Side-chain replacements in a nanobody designed against ZapA

Target, the bacterial cell division protein ZapA: MKTKVSLTINAKRYDIDVEEDFAHFLTEQMKHDFAFEGNNDLKLLLQAYVRKSLTLYEQEKQMNGLIDRLKNL

Starting nanobody: EVQLVESGGGLVQPGGSLRLSCAASGFTISSAIMSWVRQAPGKGLEWIGRILSDGDTAYNPSLKSLVTISRDNSKNTLYLQMNSLRAEDTATYYCARSFFYIKGDPNPVRTLVYWGQGTTVTVSS

Computed backbone of the complex, before any changes:
């Protein structure tokens, strides 16, 4: 099933067709990072991207550490 | 495991028609966002079009009159119908899956996550 998620950036509305399972997660993330029902400037988008990238980096570091410990059992 | 397997490529004469198939496994194609992409020899990737889970289609404007994307949900299979083929349509054709599509994006190739191995179409007299 298709789900639409929308966000306004620099006064332009972007509509995104998203698979349903991902749409719920994406919507909750957008509510956290953005003015979900309002206008978001490009700086806020850049900040959100960098914040998400740091989260990914930390998760990958933790995952690699766990994998290394499992190899040593 | 997600797998996409294209078939139906081959040699076809100019002016001819060809239907390519993409058999999907590991997921339900009717719930997915699917695209066709091609790569001519020595060229970059060219997005052909996509079909959304509700069946809505959009196409590369330069190819819109020549191609039609469809699917058979009972066979979990995506199709690309190509008509009035020309030598410049010689390419390897790929099906691919994405998880989102920004409305109006004219070239969403960077969003494609799972790819098939491709099927080669040669248009030659």
């Amino acid at each position: 099933m298709k789900t639409k998620v929308s966000l306004t950036i620099n006064a332009k509305r972007y509509d995104i067709d998203v698979e349903e399972d991902f749409a719920h997660f994406l919507t909750e993330q957008m509510k956290h990072d953005f003015a979900f029902e309002g206008n978001n400037d490009l700086k806020l988008l850049l900040q959100a991207y960098v914040r998400k990238s740091l989260t990914l980096y930390e998760q990958e570091k933790q995952m690699n550490g766990l994998i290394d410990r499992l190899k040593n059992l | 495991e997600v797998q996409l397997v294209e078939s139906g490529g081959g040699l076809v004469q100019p002016g001819g028609s060809l239907r390519l198939s993409c058999a999907a496994s590991g997921f339900t194609i009717s719930s997915a966002i699917m695209s066709w992409v091609r790569q001519a020899p020595g060229k970059g990737l060219e997005w052909i079009g996509r079909i959304l889970s509700d069946g809505d289609t959009a196409y590369n404007p330069s190819l819109k009159s020549l191609v039609t994307i469809s699917r058979d949900n009972s066979k979990n299979t995506l199709y690309l119908q190509m008509n009035s083929l020309r030598a410049e349509d010689t390419a390897t054709y790929y099906c691919a899956r994405s998880f989102f599509y920004i409305k109006g994006d004219p070239n969403p190739v960077r969003t494609l996550v799972y790819w098939g191995q491709g099927t080669t179409v040669t248009v030659s007299s």

The site centres on a ZapA strand running from Tyr14 to Glu19, where acidic side chains alternate with hydrophobic ones. Nearby are ZapA Met1, Lys2 and Lys4, and Phe22 on a helix. The nanobody's CDR3 lies along the strand, with positions 99, 101 and 103 making backbone hydrogen bonds to ZapA Glu19, Asp17 and Asp15, while CDR2 meets ZapA Lys2.

Structures and effects alike come from computational prediction, and nothing has been measured in a lab. Numbering is sequential along each chain and follows no antibody scheme. Every replacement is in the nanobody, and each variant is built on and compared with the best design so far.

1. Phe100→Lys and Ile102→Tyr change the CDR3 side chains that rest against ZapA Ile16. The predicted effect is negative, and the starting design stays. The variant has no reliable modelled position on ZapA. A charge or a bulkier ring may fit poorly beside the hydrophobic Ile16, but the two effects cannot be separated.

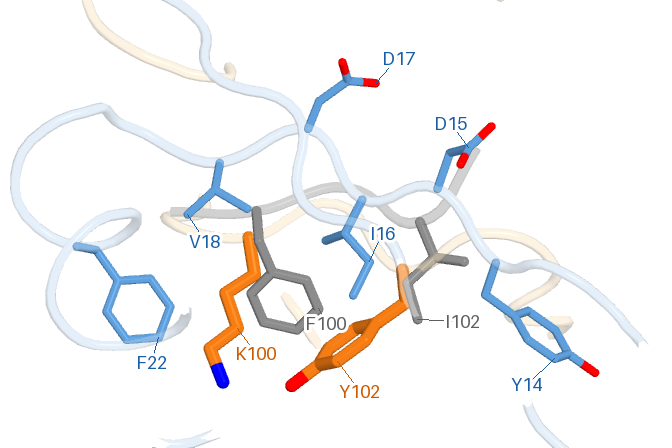
Phe100→Lys and Ile102→Tyr laid onto the earlier pose, with old side chains gray, new ones orange, and ZapA residues, including Ile16, Val18 and Phe22, blue. Dashes in these pictures mark polar contacts in a single prediction; the text follows the consensus of the predictions, so the two can differ.

2. Ser53→Gly removes a CDR2 hydroxyl that bonds to the backbone of ZapA Lys2, and Ile102→Tyr again alters a neighbour of ZapA Ile16. The pair is expected to hurt. The complex is too uncertain to read contacts from. Tyr102 is common to this variant and the previous one, which makes it a suspect without isolating it.

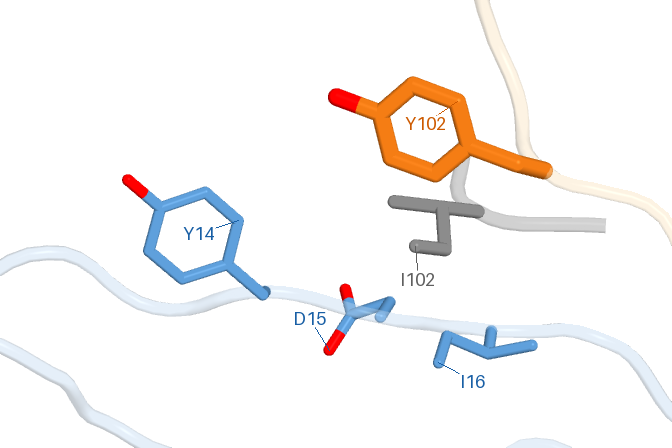
Ile102→Tyr beside ZapA Tyr14, Asp15 and Ile16.

3. Phe99→Lys replaces a CDR3 residue that lies against ZapA Glu19 and pairs with its backbone. The predicted effect is positive, and this becomes the best design so far. Lysine keeps those contacts and adds salt bridges to ZapA Glu19 and Asp21, although nanobody Leu52 leaves ZapA Lys2. Matching the charge of this acidic patch is the likely benefit.

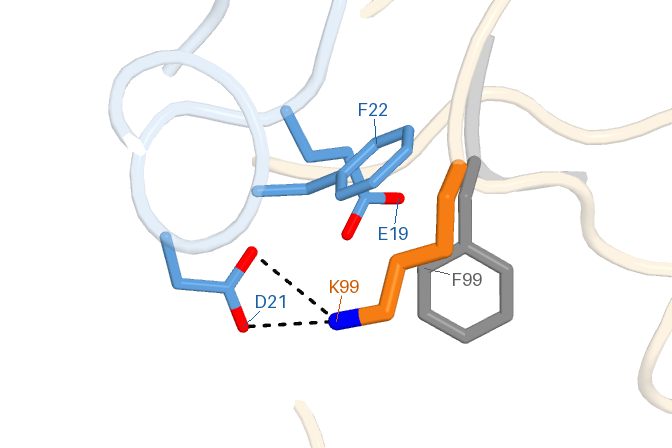
Phe99→Lys with ZapA Glu19, Asp21 and Phe22.

4. Tyr101→Lys and Ile102→Val alter the middle of CDR3, where the tyrosine pairs with the backbone of ZapA Asp17 and the isoleucine touches ZapA Ile16. They are expected to hurt badly. No dependable pose emerges. The shorter valine may cover Ile16 less well, though the lysine could equally be responsible.

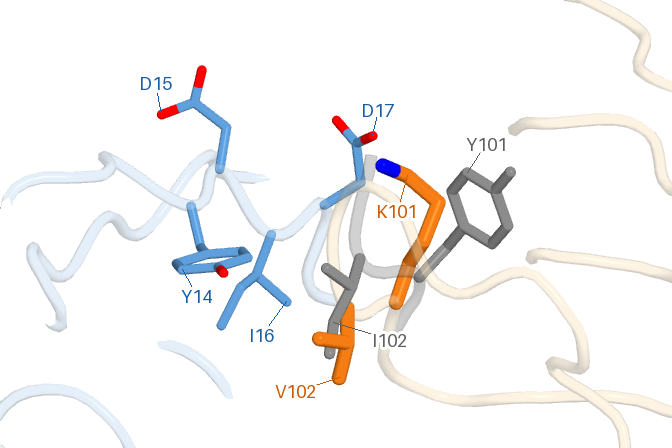
Tyr101→Lys and Ile102→Val laid onto the earlier pose, along ZapA Tyr14 to Asp17.

5. Ala32→Val in CDR1 and Ser98→Asn in CDR3 change residues that only graze ZapA Glu19, while Tyr101→Ile changes the backbone partner of ZapA Asp17. Together their predicted effect is negative. The backbone bond survives, Val32 presses on Glu19, nanobody Ile33 reaches ZapA Val18, and nanobody Lys99 and Phe100 reach ZapA Phe22. These added contacts do not explain the decline.

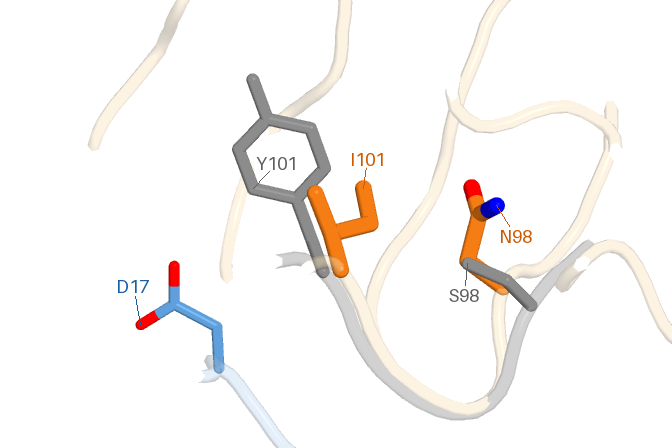
Tyr101→Ile and Ser98→Asn, shown with ZapA Asp17.

6. Ile33→Phe enlarges a CDR1 residue that just brushes ZapA Asp17 and Glu19. With it, Lys99→Phe removes the charge paired with ZapA Glu19 and Asp21, and Tyr101→Thr shrinks the backbone partner of Asp17. The combination is expected to help, and all three are carried forward. Phe33 lies against ZapA Lys2, Asp17, Val18 and Glu19, and its backbone bonds to Glu19. Phe99 touches Glu19 and ZapA Phe22, Thr101 keeps the backbone pairing, and nanobody Ser53 bonds to the backbone of ZapA Met1. Since lysine was preferred at 99 in variant 3, the gain probably comes from the broad reach of Phe33, from threonine's preference for strands, or from both.

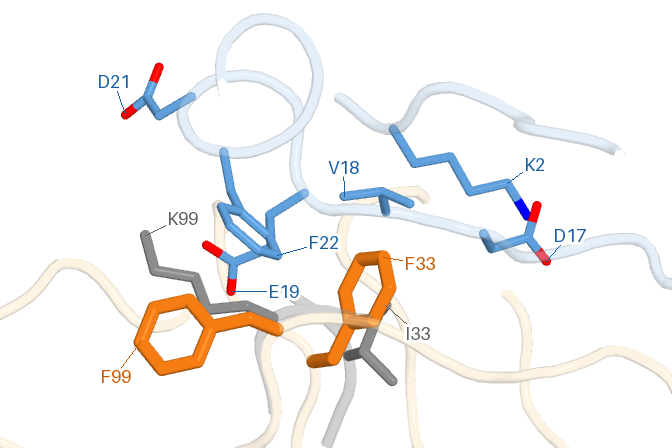
Lys99→Phe and Ile33→Phe among ZapA Lys2, Asp17, Val18, Glu19, Asp21 and Phe22.

7. Phe99→Tyr adds a hydroxyl to the ring touching ZapA Glu19 and Phe22, and Lys103→Arg changes the residue lying along ZapA Asp15. The predicted effect is positive, so both enter the best design so far. Both backbone bonds persist, and Tyr99 stays on Glu19 but leaves Phe22. Arg103 extends across ZapA Lys4, Asp15 and Asp17, forming a salt bridge with Asp17. That bridge may outweigh the nearby positive charges of ZapA Lys2 and Lys4, though neither replacement is tested alone.

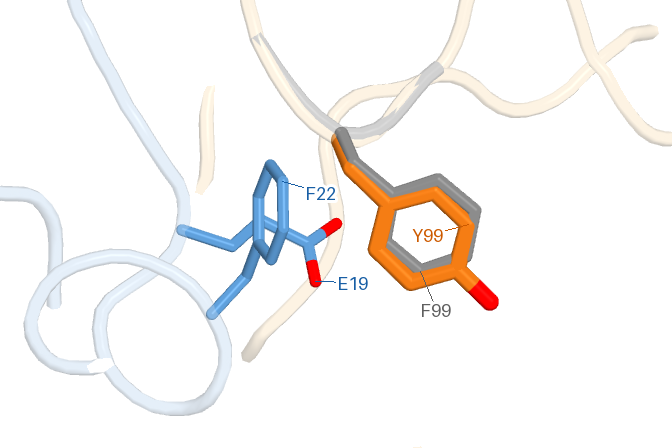
Phe99→Tyr next to ZapA Glu19 and Phe22.

8. Ser53→His replaces the serine bonded to the backbone of ZapA Met1, and Ser98→Arg replaces one at the fringe of ZapA Glu19. A strongly negative effect is predicted. The nanobody cannot be placed with confidence, perhaps because one or both positions lack room for a large side chain.

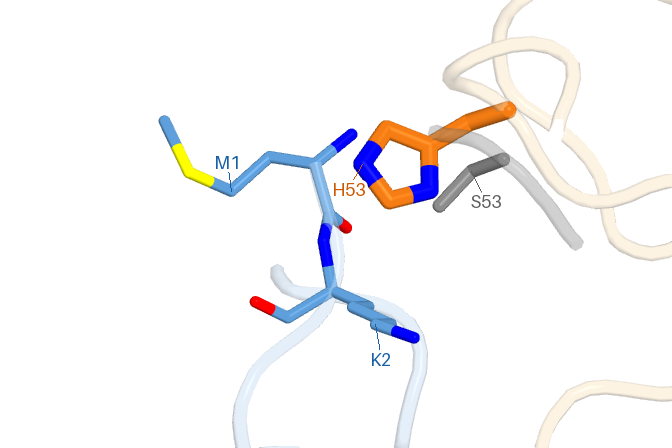
Ser53→His near ZapA Met1 and Lys2.

9. Phe33→Tyr adds a hydroxyl to the ring spanning ZapA Lys2 and Asp17 to Glu19, while Tyr99→His changes another ring on Glu19. This is expected to hurt considerably. Tyr33 bonds to the backbone of ZapA Val18 and Glu19 but leaves Lys2, and His99 adds a hydrogen bond to Glu19. Nanobody Leu52, Ser53 and Arg103 lose contacts with ZapA Lys2, Met1 and Lys4, respectively. The new polar bonds may come at the cost of the fit against ZapA's N-terminal segment.

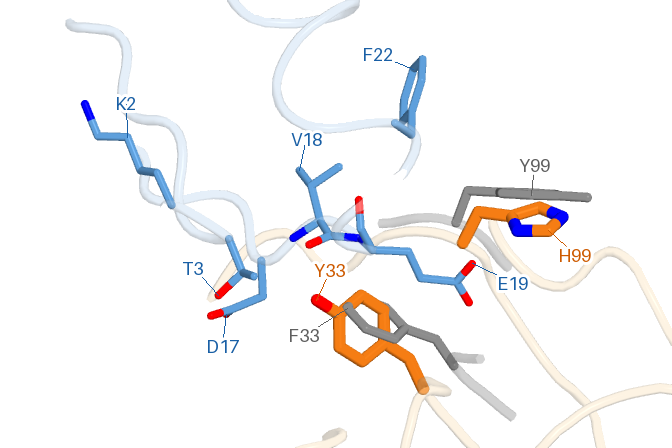
Phe33→Tyr and Tyr99→His with ZapA Lys2, Asp17, Val18 and Glu19.

10. Leu52→Asp puts an acid in CDR2 where leucine touches ZapA Lys2 and Asp17. The predicted effect is about neutral, and leucine stays. Asp52 leaves Asp17 and forms a salt bridge with Lys2, as does nanobody Asp56, while nanobody Asp54 trades its own bridge for a bond to the Lys2 backbone. Gains and losses appear to cancel.

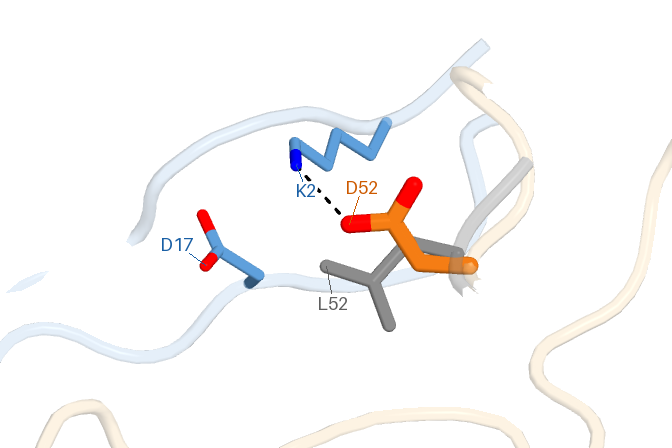
Leu52→Asp beside ZapA Lys2 and Asp17.

11. Leu52→Phe enlarges the same neighbour of ZapA Lys2 and Asp17, and Tyr99→Pro removes the aromatic ring on ZapA Glu19. Little change is expected, and neither is kept. Phe52 has the same partners as leucine, and Pro99 touches ZapA Glu19 and Phe22. Its backbone bond to Glu19 persists, presumably through the carbonyl, since proline has no amide hydrogen.

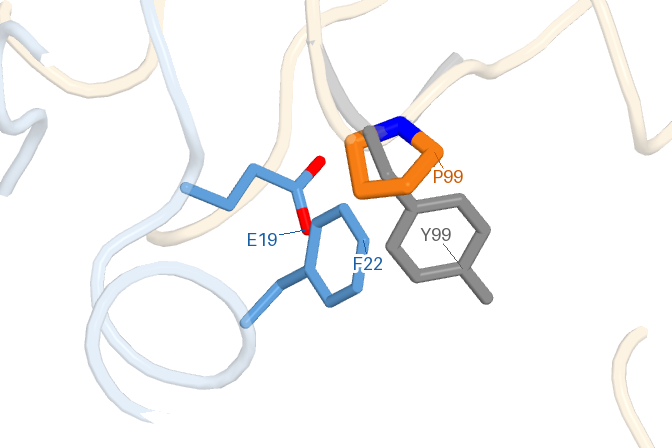
Tyr99→Pro with ZapA Glu19 and Phe22.

12. Ser31→Gly trims a CDR1 residue that hardly reaches ZapA Glu19, and Ser53→Met removes the hydroxyl bonded to the ZapA Met1 backbone. The pair is expected to hurt. Met53 leans on ZapA Met1 and Lys2 without that bond. Nanobody Phe33 loses its Lys2 contact and its bond to Glu19, and nanobody Leu52 leaves ZapA Asp17. The longer methionine may displace its neighbours, or glycine may loosen CDR1.

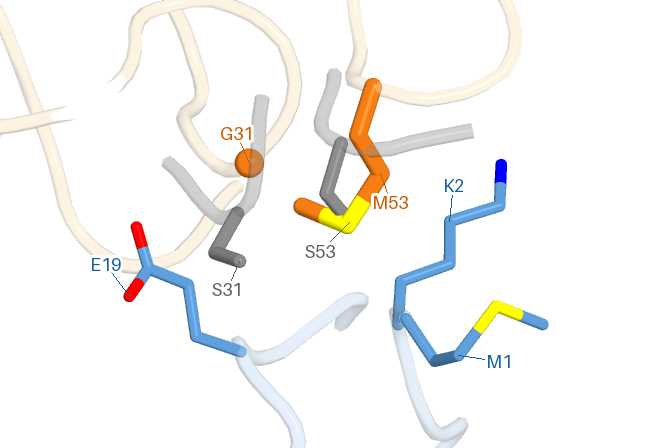
Ser53→Met and Ser31→Gly with ZapA Met1, Lys2 and Glu19.

13. Ala32→Lys, Asp54→Gln and Thr101→Asn change, in turn, a glancing contact with ZapA Glu19, a salt bridge to ZapA Lys2 and the backbone partner of ZapA Asp17. Their predicted effect is negative. Lys32 remains peripheral, and Asn101 adds a hydrogen bond to Asp17. Gln54 still touches Lys2, but the bridge passes to nanobody Asp56, and nanobody Ser53 loses its bond to ZapA Met1. This disturbance of CDR2 is one possible cause.

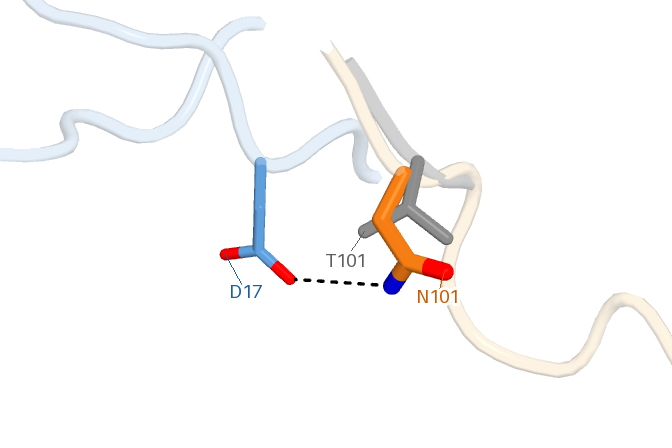
Thr101→Asn next to ZapA Asp17.

14. Ala32→Asn and Tyr99→Trp enlarge residues that respectively skim and lie against ZapA Glu19. The variant is expected to hurt. Asn32 makes little contact, while Trp99 holds Glu19 and reaches ZapA Phe22. However, Glu19 loses its bond from nanobody Phe33 and its salt bridge with nanobody Arg97, and Ser53 loses its bond to ZapA Met1. The bulky indole may crowd the arrangement around Glu19.

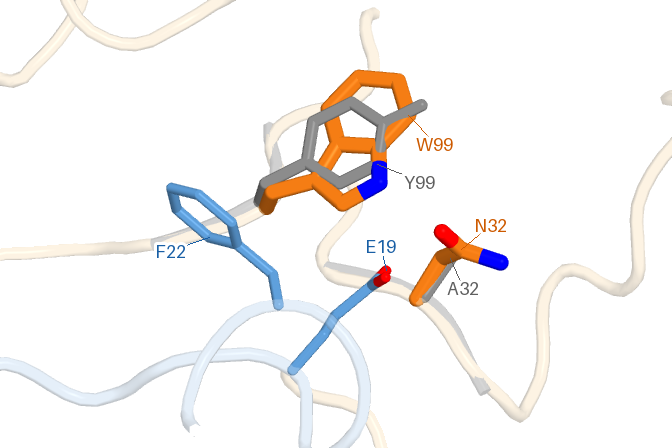
Tyr99→Trp and Ala32→Asn near ZapA Glu19 and Phe22.

15. Asp54→Ser, on its own, removes the CDR2 acid that pairs with ZapA Lys2. A negative effect is predicted. Serine still touches the lysine but cannot form the salt bridge, so the lost charge is the likely cost. In variant 10, by comparison, nanobody Asp52 and Asp56 together may have made up for losing that bridge.

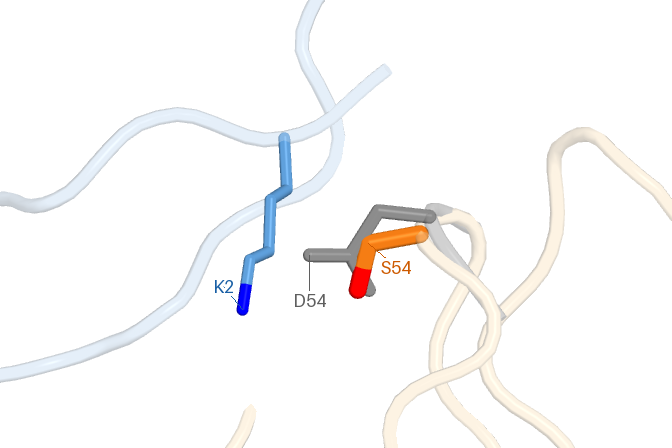
Asp54→Ser beside ZapA Lys2.

16. Phe33→Ile removes the ring spanning ZapA Lys2 and Asp17 to Glu19, Tyr99→Leu removes the other ring on Glu19, and Arg103→Pro replaces the residue bonded to ZapA Asp15 and Asp17. The predicted effect is strongly negative. No trustworthy arrangement of the complex results. Reduced packing at 33 is a plausible cause, as is proline disrupting the backbone pairing and removing the charge at 103.

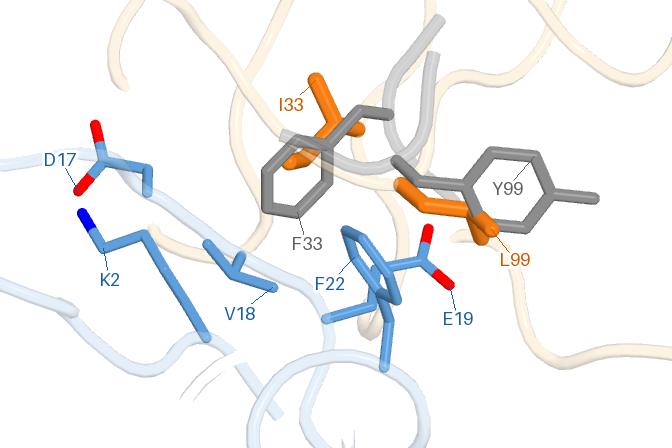
Phe33→Ile and Tyr99→Leu with ZapA Lys2, Asp17, Val18, Glu19 and Phe22.

17. Phe33→His alone puts a smaller, polar ring where phenylalanine meets ZapA Lys2, Asp17, Val18 and Glu19. It is expected to hurt greatly. The pose becomes too uncertain to describe. As a single replacement, it suggests that this position needs phenylalanine's size and nonpolar surface, and that aromatic character is not enough.

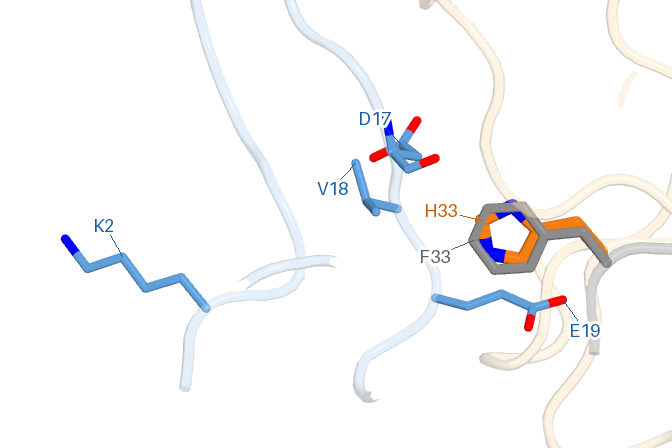
Phe33→His among ZapA Lys2, Asp17, Val18 and Glu19.

18. Ser31→Thr alters a marginal contact with ZapA Glu19. Alongside it, Phe33→Arg replaces the ring between ZapA Lys2 and Glu19, and Phe100→Arg replaces the one covering ZapA Ile16 and Val18. A large negative effect is predicted. The nanobody has no convincing placement. Although the strand is acidic, arginines probably cannot stand in for the nonpolar packing of these rings.

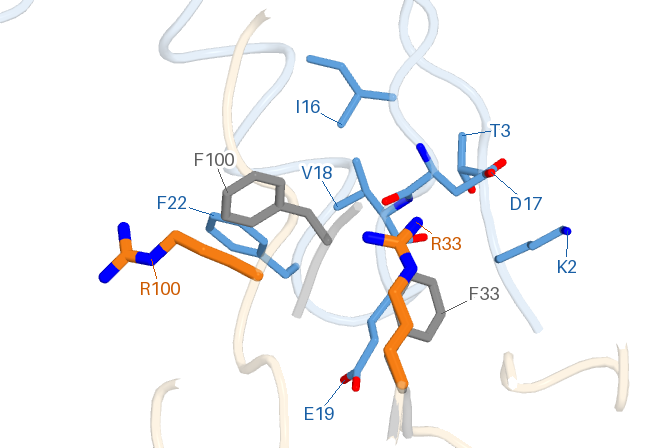
Phe33→Arg and Phe100→Arg laid onto the earlier pose, near ZapA Lys2 and Ile16 to Glu19.

19. Phe100→Leu shrinks the side chain on ZapA Ile16 and Val18, and Arg103→Lys changes the one reaching ZapA Lys4, Asp15 and Asp17. The pair is expected to hurt severely. Leu100 keeps the same partners, whereas Lys103 retains only Asp15 and loses the salt bridge to Asp17. That loss fits the reading of variant 7, but leucine's smaller surface may also contribute.

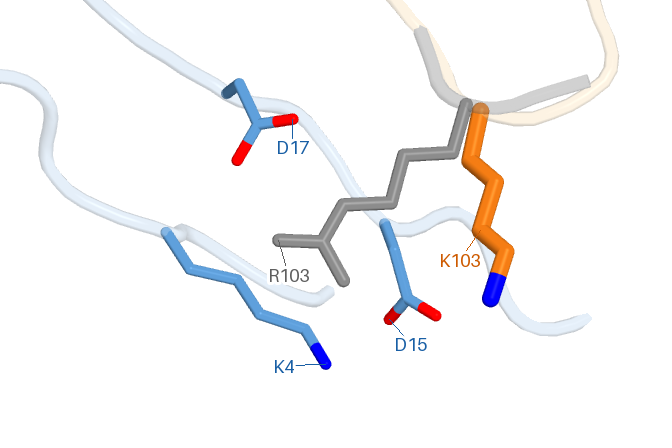
Arg103→Lys with ZapA Lys4, Asp15 and Asp17.

The best design overall is variant 7, which differs from the start by Ile33→Phe, Phe99→Tyr, Tyr101→Thr and Lys103→Arg. It is predicted to be far better than the start, with moderate confidence in its modelled interface.

Final nanobody: EVQLVESGGGLVQPGGSLRLSCAASGFTISSAFMSWVRQAPGKGLEWIGRILSDGDTAYNPSLKSLVTISRDNSKNTLYLQMNSLRAEDTATYYCARSYFTIRGDPNPVRTLVYWGQGTTVTVSS

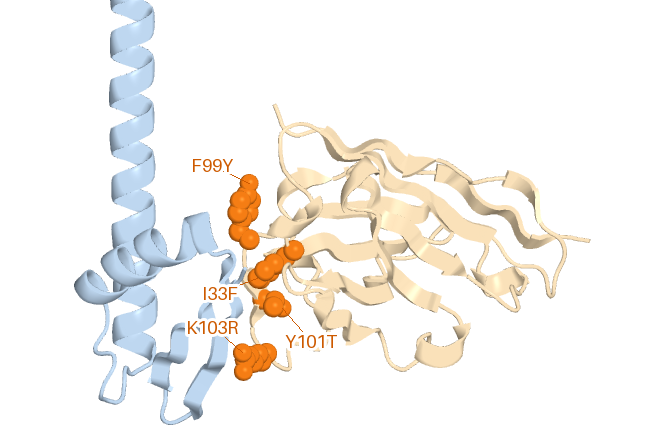
The whole final complex, with ZapA pale blue, the nanobody pale orange and the side chains that differ from the start as orange spheres.

The predictions favor a CDR3 whose backbone pairs with ZapA Glu19, Asp17 and Asp15 through positions 99, 101 and 103. Between these, they favor hydrophobic Phe100, over ZapA Ile16 and Val18, and Ile102. Threonine at 101 and an arginine at 103 that reaches ZapA Asp17 belong to the best combination, although positions 100 to 103 are changed only alongside other replacements. Position 99 keeps its backbone bond with side chains as different as lysine, tyrosine and proline, and nanobody Arg97 supplies a positive partner for ZapA Glu19.

Outside CDR3, the clearest predicted preferences are phenylalanine at 33, spanning ZapA Lys2 and the acidic strand, and an acid at 54 facing Lys2. A small hydrogen-bonding serine appears to suit 53, while 52 tolerates varied chemistry. The predictions argue against polar or charged side chains at 33 and against removing the charge at 54. Less directly, they disfavor a positive charge at 100, bulk at 53 or 98, tryptophan at 99 and proline at 103.